A binder that has to hold a patch of β-strands and their neighbouring loop faces two chemical demands. Nonpolar side chains on the strands need a complementary surface, while exposed polar groups on the loop need hydrogen-bond partners to replace the water they give up. That was the problem posed here by the iron-sulfur cluster assembly protein CyaY from Buchnera, and the binder was a nanobody. Every structure and outcome came from computation, and no binding was ever measured.

The target sequence was: MKKKLNTKKENNNFYILVNDLFLKIEDNLNLYENEIDIDYEIQDYVMTITFSNKTLIIINKQEPLQQIWLATMQNGYHFDYKNNQWICNRSNKNFWEIFENACSIQSNKDLIFCKK

The starting nanobody was: QVQLVESGGGSVQAGGSLRLSCAASGRTFSRLHMAWFRQAPGKERENVAVILSGDGTTYYAESVKGRFTISRDNAKNTVYLQMNSLKPEDTAVYYCAAKKAPLIGINDPEFYDYWGQGTQVTVSS

A model of the two together, with the target as the first chain:
């Protein structure tokens, strides 16, 4: 007999995936702390990254939509989790493609992130 | 609270020039980031140029770089788009837009708070 999906279990899984993403973002930013002048802070699943040129990146969860939202200097993006990845719902690009590019532009450095 | 009114659109031959103006009402013009967007038939609205409040830093879409110049006059509450070397591909409705800080989403229409009604630019070959 198949178990029915539990909405609370799905919400807990979403939080696990979001937490994992935020930890990986922190790890990558910390790898470059001696090469780029950035500051970041996290409060209630909202990460704000400030670059030396005063531009921002903001990342947050949207629990009712089960999405991650990313705002870069240039554009905003909405990501769904599918196929074990965070995928932009408009472009079908992976989160790391978009985030890595935005960080590189805003830091004026070629950044390569470890996505695992 | 802020109203934007575009003018200066029209028809011109390829290679020609036009200057668009956007008059803003309201006391906060100098604190607003200003932009021009355009929308061709059947296409999505796209950013053309941005001029920041404060130091007046400018950004341009690659397709118009070197041909278009955005500027602002805070005393007149007006932003301009000088369009040179016009091409048929520049044919669109041009919109003036404004946003408040912070400096995010400058190319994305969803991040802009105030919009004009648009002015038509037609470039014939």
């Amino acid at each position: 007999m198949k178990k029915k999906l539990n909405t609370k279990k799905e919400n807990n899984n979403f939080y696990i995936l979001v937490n994992d993403l935020f930890l990986k973002i922190e790890d990558n930013l910390n790898l470059y702390e001696n090469e780029i002048d950035i500051d970041y802070e996290i409060q209630d699943y909202v990460m704000t990254i400030t670059f030396s040129n005063k531009t921002l990146i903001i990342i947050n969860k949207q629990e009712p939509l089960q999405q991650i939202w990313l705002a870069t200097m240039q554009n905003g993006y909405h990501f769904d989790y599918k196929n074990n990845q965070w995928i932009c719902n408009r472009s079908n690009k992976n989160f790391w493609e978009i985030f890595e590019n935005a960080c590189s532009i805003q830091s004026n450095k070629d950044l390569i992130f470890c996505k695992k | 609270q802020v109203q934007l009114v575009e003018s200066g659109g029209g028809s011109v031959q390829a290679g020609g020039s036009l200057r668009l103006s956007c008059a803003a009402s309201g006391r906060t013009f100098s604190r607003l980031h200003m932009a021009w967007f355009r929308q061709a038939p059947g296409k999505e609205r796209e950013n053309v140029a941005v001029i920041l409040s404060g130091d007046g830093t400018t950004y341009y879409a690659e397709s118009v770089k070197g041909r278009f110049t955005i500027s602002r006059d805070n005393a007149k509450n007006t932003v301009y788009l000088q369009m040179n070397s016009l091409k048929p591909e520049d044919t669109a409705v041009y919109y003036c837009a404004a946003k408040k800080a912070p400096l995010i989403g400058i190319n994305d229409p969803e991040f802009y708070d105030y919009w004009g009604q648009g002015t038509q630019v037609t470039v014939s070959s």

Residues were numbered sequentially along each chain, without an antibody numbering scheme. On the target, T55, L56, I58, A71 and G76 lay in strands, while T72 through N75 and R90 lay in loops.

The starting nanobody relied mostly on CDR3. Its L103 rested against target T55, its I104 against L56, A71 and T72, and its F111 against A71 and G76. Binder G105, I106 and N107 formed backbone-to-backbone hydrogen bonds along target T72, M73 and Q74, and binder D108 bonded to the backbone of G76. Elsewhere, Y59 in CDR2 touched target M73, and framework E44 formed a salt bridge with target R90. This was the initial lead, and each design was built on, and compared with, the current lead.

The first design carried N107H, and predicted affinity fell sharply. Binder N107 had bonded to target Q74 through its backbone while also lying against that residue. With histidine there, the complex could not be modelled reliably. Histidine offers the same backbone groups, so the trouble may have been fitting a ring where a small amide had sat.

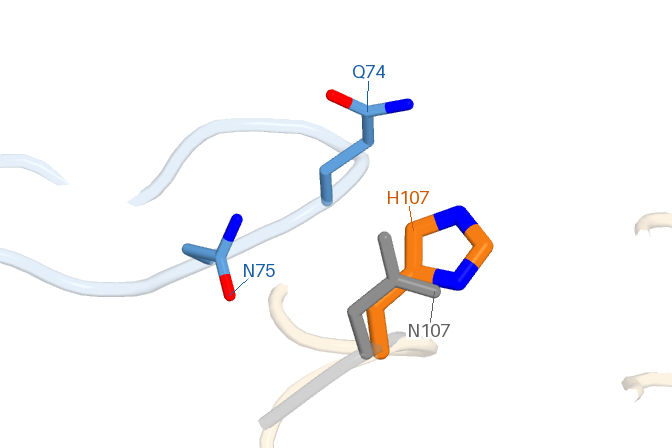
N107H is overlaid on the earlier design's pose beside target Q74 and N75, with the old side chain in gray, the new one in orange and target residues in blue. Throughout, dashed lines are the polar contacts of just the one model drawn; the text goes by what most predictions agree on, which may be fewer bonds.

With G105S, predicted binding was much weaker. The glycine had paired its backbone with target T72 and M73, and the serine version had no dependable docking arrangement. Glycine permits close approaches and backbone angles that other residues disfavor, and either property could have mattered here.

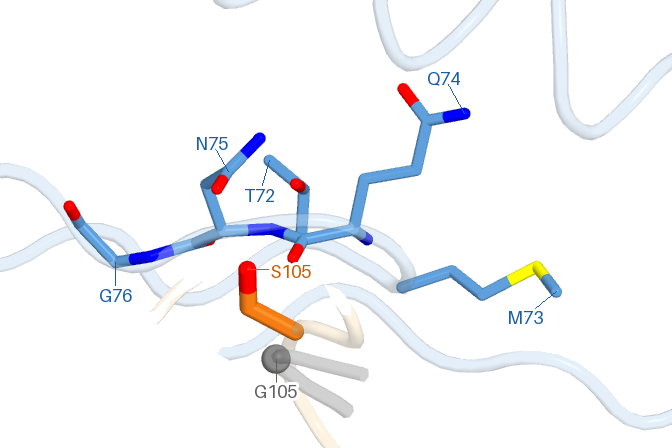
G105S is laid onto the earlier design's pose, alongside target T72 through G76.

F111N came out far behind in the prediction. The phenylalanine had covered target A71 and G76, whose minimal side chains leave room for a broad ring. Asparagine is smaller and polar, and the loss of a well-defined complex suggested that it could not replace that nonpolar cover.

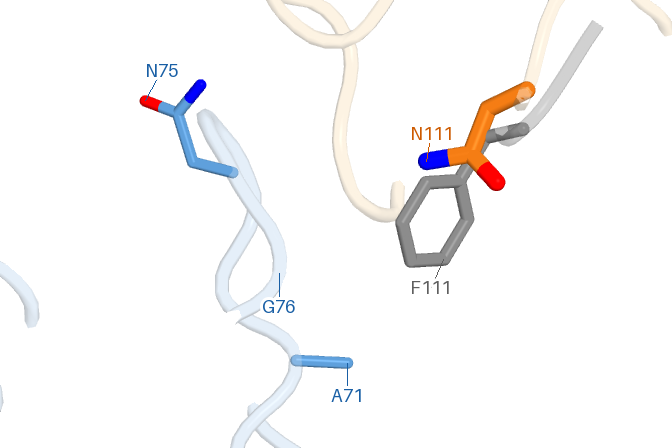
F111N is shown with target A71, N75 and G76.

For G105K, predicted affinity decreased steeply. Again no trustworthy pose took the place of the glycine's pairing with target T72 and M73. Since a short neutral side chain and a long charged one fared alike, having a side chain at all seemed a likelier problem than charge.

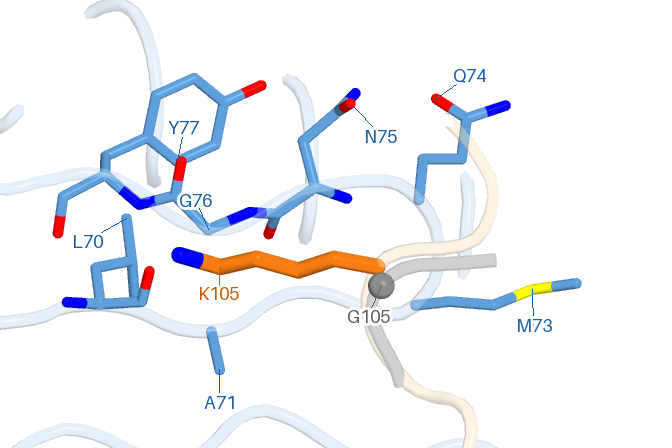
G105K is placed on the earlier design's pose among target L70, A71, M73, Q74, N75, G76 and Y77.

The combination G54N+L103F+N107R+D113Q gave much weaker predicted binding. Binder L103 and N107 had touched target T55 and Q74 respectively, whereas G54 and D113 had no lasting contacts. The new complex was too uncertain to interpret, and no single mutation could be blamed.

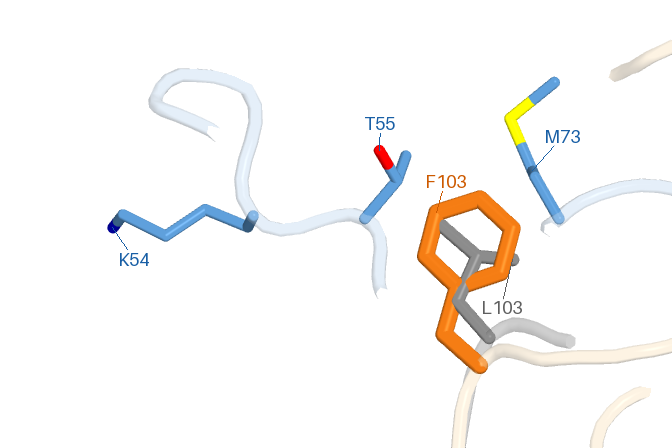
L103F is drawn near target K54, T55 and M73.

With R31S, predicted affinity rose. Neither the arginine nor the serine at this CDR1 position made steady contact with the target, so contacts did not explain the gain. The design became the current lead, and S31 was carried forward.

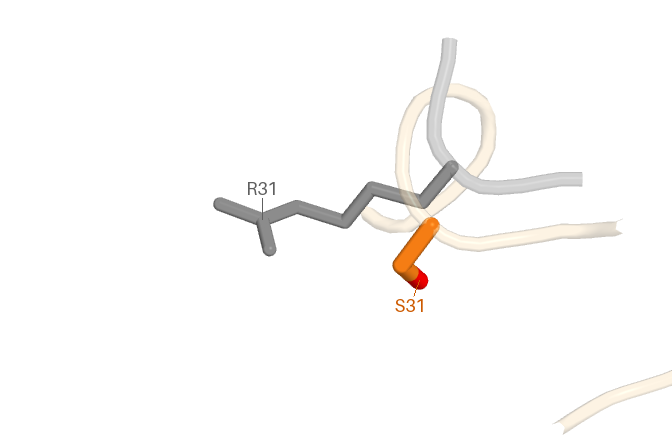
R31S is shown with no target residue close enough to draw.

Next came P102Y+L103W+I104L+N107Y, which finished far behind in the prediction. In the current lead, binder P102 grazed target L56, L103 met T55, I104 nestled among L56, I58, A71 and T72, and N107 held Q74. The variant could not be placed with confidence. Adding three aromatic side chains while shifting the branch point at 104 may have overcrowded the loop, though the individual effects could not be separated.

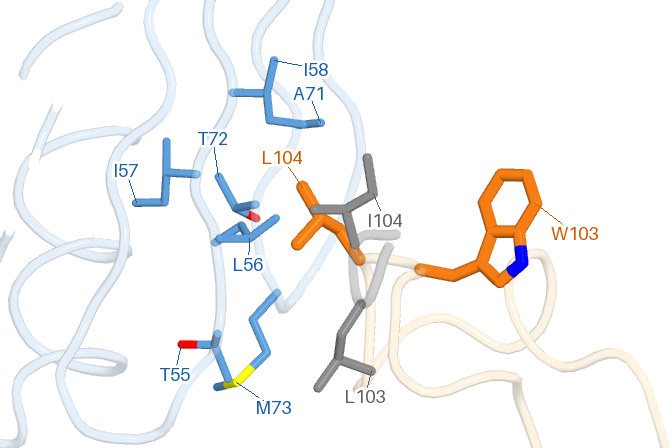
I104L and L103W appear with target T55 through I58 and A71 through M73.

Predicted affinity decreased with H33S+K99Q+A101V+N107R. The first three positions had no steady target contacts before or after. Binder R107 kept the backbone bond and close contact with target Q74 and even added a hydrogen bond to it, but binder I104 lost touch with L56 and T72. A polar gain at one spot may have been outweighed by looser nonpolar contact at another, although which mutation caused that loosening was unclear.

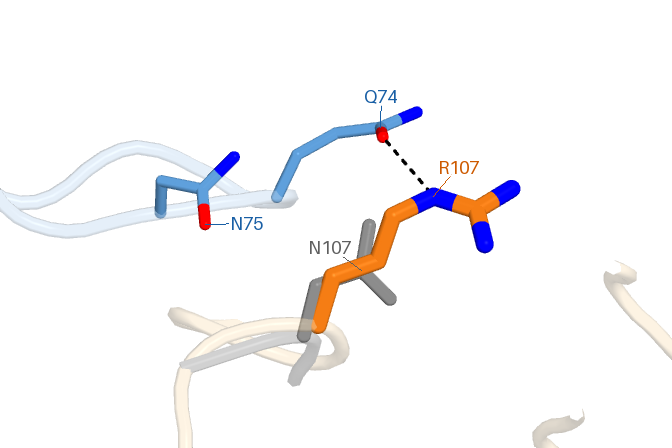
N107R is shown beside target Q74 and N75.

P102R made predicted binding far weaker. The proline had only brushed target L56, yet replacing it left no reliable model of the complex. Proline restricts the backbone and may have helped shape CDR3, and a charged arginine was also a plausible mismatch for the nearby nonpolar surface.

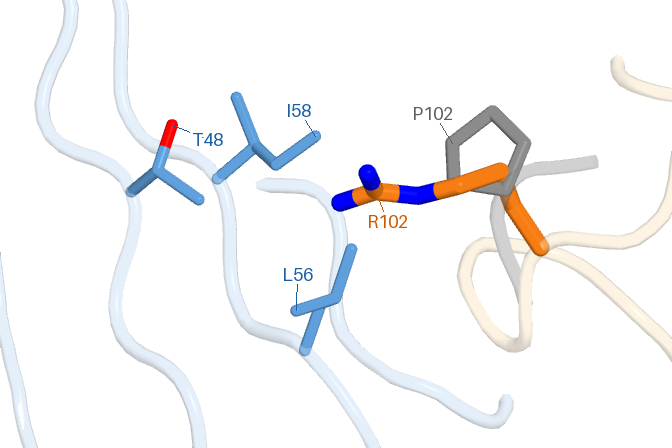
P102R is superimposed on the earlier design's pose near target T48, L56 and I58.

The design S53Y+G54D+L103F+I104V came out ahead in the prediction. Binder positions 53 and 54, in CDR2, remained without steady target contacts. Where L103 had touched target T55, F103 now lay against M73, and aromatic rings generally pair well with methionine's polarizable sulfur. V104 kept the contacts with L56, I58, A71 and T72, being smaller than isoleucine but likewise β-branched. Binder P102 also gained contact with target I58, and D108 gained a hydrogen bond to N75. The loop appeared to have seated better, though no one mutation could take the credit. All four were kept in the new current lead.

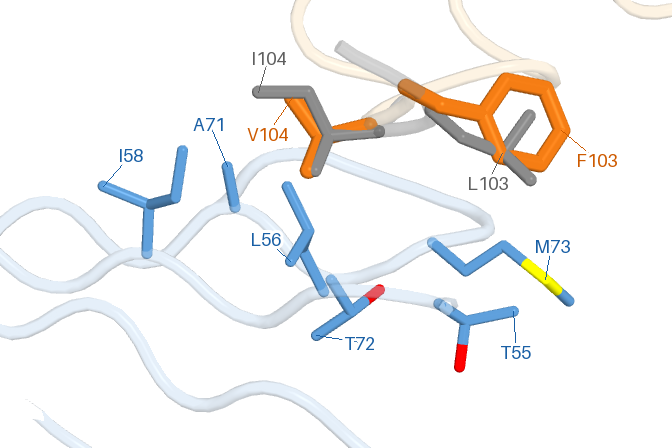
I104V and L103F are drawn with target T55, L56, I58, A71, T72 and M73.

With P102V+F103L+G105A+D108G, predicted affinity dropped a long way. These mutations altered the residues touching target I58 and M73, added a methyl group where the backbone paired with T72 and M73, and removed the carboxylate near N75 and G76. No convincing pose emerged. The result agreed with the earlier glycine replacements, but any of the four could have contributed.

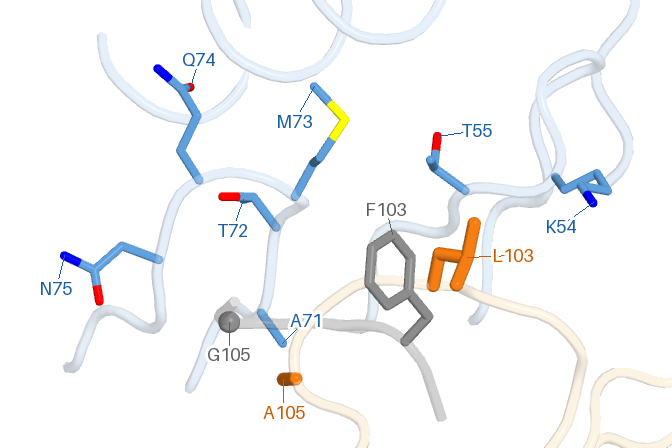
G105A and F103L are shown with target K54, T55 and A71 through N75.

Predicted binding was also much weaker for F103Y+V104T+G105Q+N107Y. The original residues had spanned the site from target L56 and I58 to Q74, and the variant's placement was uncertain. Threonine resembles valine in shape but brought a hydroxyl to a largely nonpolar patch. That might have hurt, though losing the glycine could have been enough by itself.

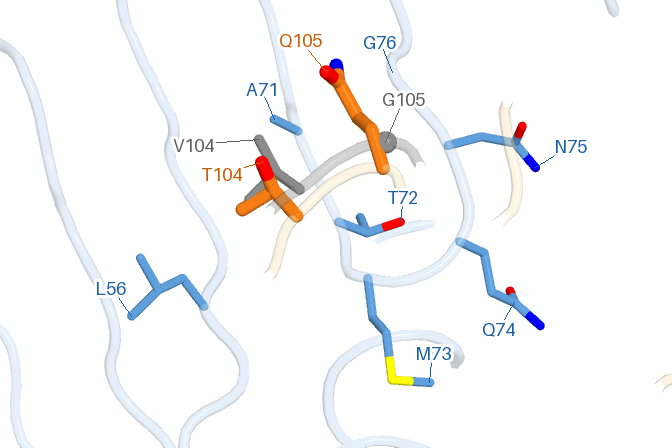
V104T and G105Q appear with target L56 and A71 through G76.

A101D increased predicted affinity. This CDR3 position made no steady target contact as either alanine or aspartate. An indirect effect on loop shape or overall charge was possible, but the contacts offered no explanation. D101 joined the current lead.

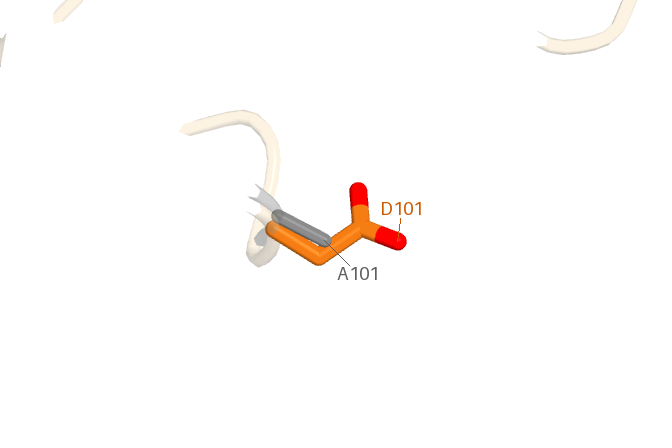
A101D is shown with no target residue near enough to include.

N107Y, made on its own, came out behind in the prediction. The tyrosine kept both the backbone bond and the close contact with target Q74. Binder F103 picked up target T55, I106 touched M73, and E110 formed a salt bridge with R90, but D108 lost its hydrogen bond to N75. The larger residue seemed to have shifted the loop, and the added contacts evidently did not compensate.

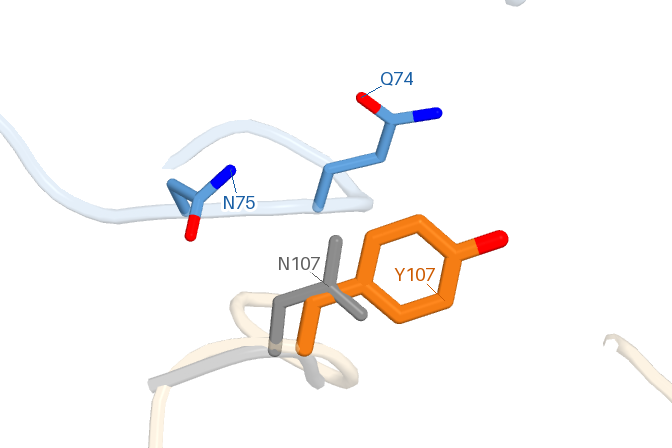
N107Y is drawn beside target Q74 and N75.

For F103Y alone, predicted affinity fell sharply. The phenylalanine had rested against target M73, whereas the tyrosine gave up that contact and hydrogen-bonded to the backbone of target K54. One added hydroxyl apparently redirected the ring, trading a useful nonpolar contact for a bond that water could also have supplied.

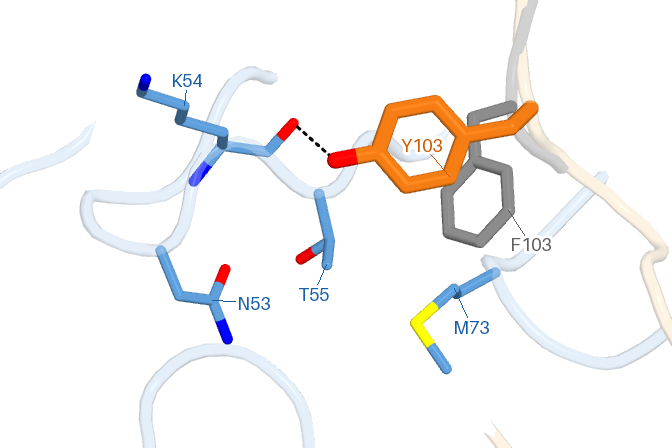
F103Y is shown with target N53, K54, T55 and M73.

The best design overall was therefore the start plus R31S+S53Y+G54D+A101D+L103F+I104V. Its interface was modelled with confidence, and its predicted binding was far stronger than that of the starting nanobody.

Its sequence was: QVQLVESGGGSVQAGGSLRLSCAASGRTFSSLHMAWFRQAPGKERENVAVILYDDGTTYYAESVKGRFTISRDNAKNTVYLQMNSLKPEDTAVYYCAAKKDPFVGINDPEFYDYWGQGTQVTVSS

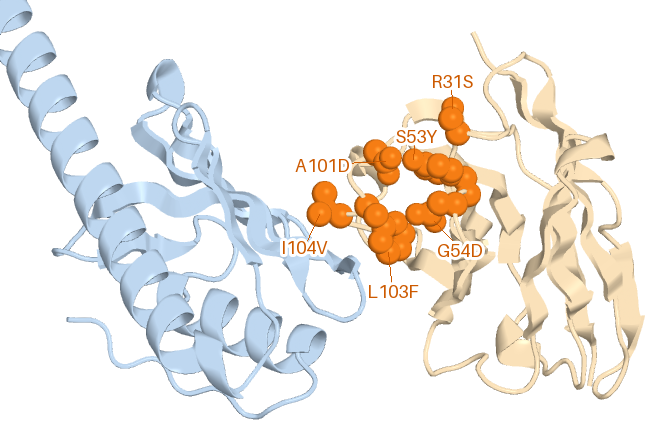
The whole final complex is shown with the target in pale blue, the binder in pale orange and the side chains that differ from the start as orange spheres.

Taken together, the predictions favored a CDR3 that paired its backbone with target T72, M73 and Q74 through binder positions 105 to 107. They favored glycine at 105 and the compact asparagine at 107, with D108 bonding to target N75 and G76. Around that polar core they favored nonpolar cover: proline at 102 against I58, phenylalanine at 103 joining Y59 against M73, valine or isoleucine at 104 among L56, I58, A71 and T72, and phenylalanine at 111 over A71 and G76. S31 and D101 helped for reasons the contacts did not reveal.

The predictions disfavored every side chain tried at 105, larger residues at 107, arginine at 102, tyrosine at 103 and asparagine at 111. An extra hydrogen bond or salt bridge did not raise predicted affinity in the designs where it came at the cost of these existing contacts.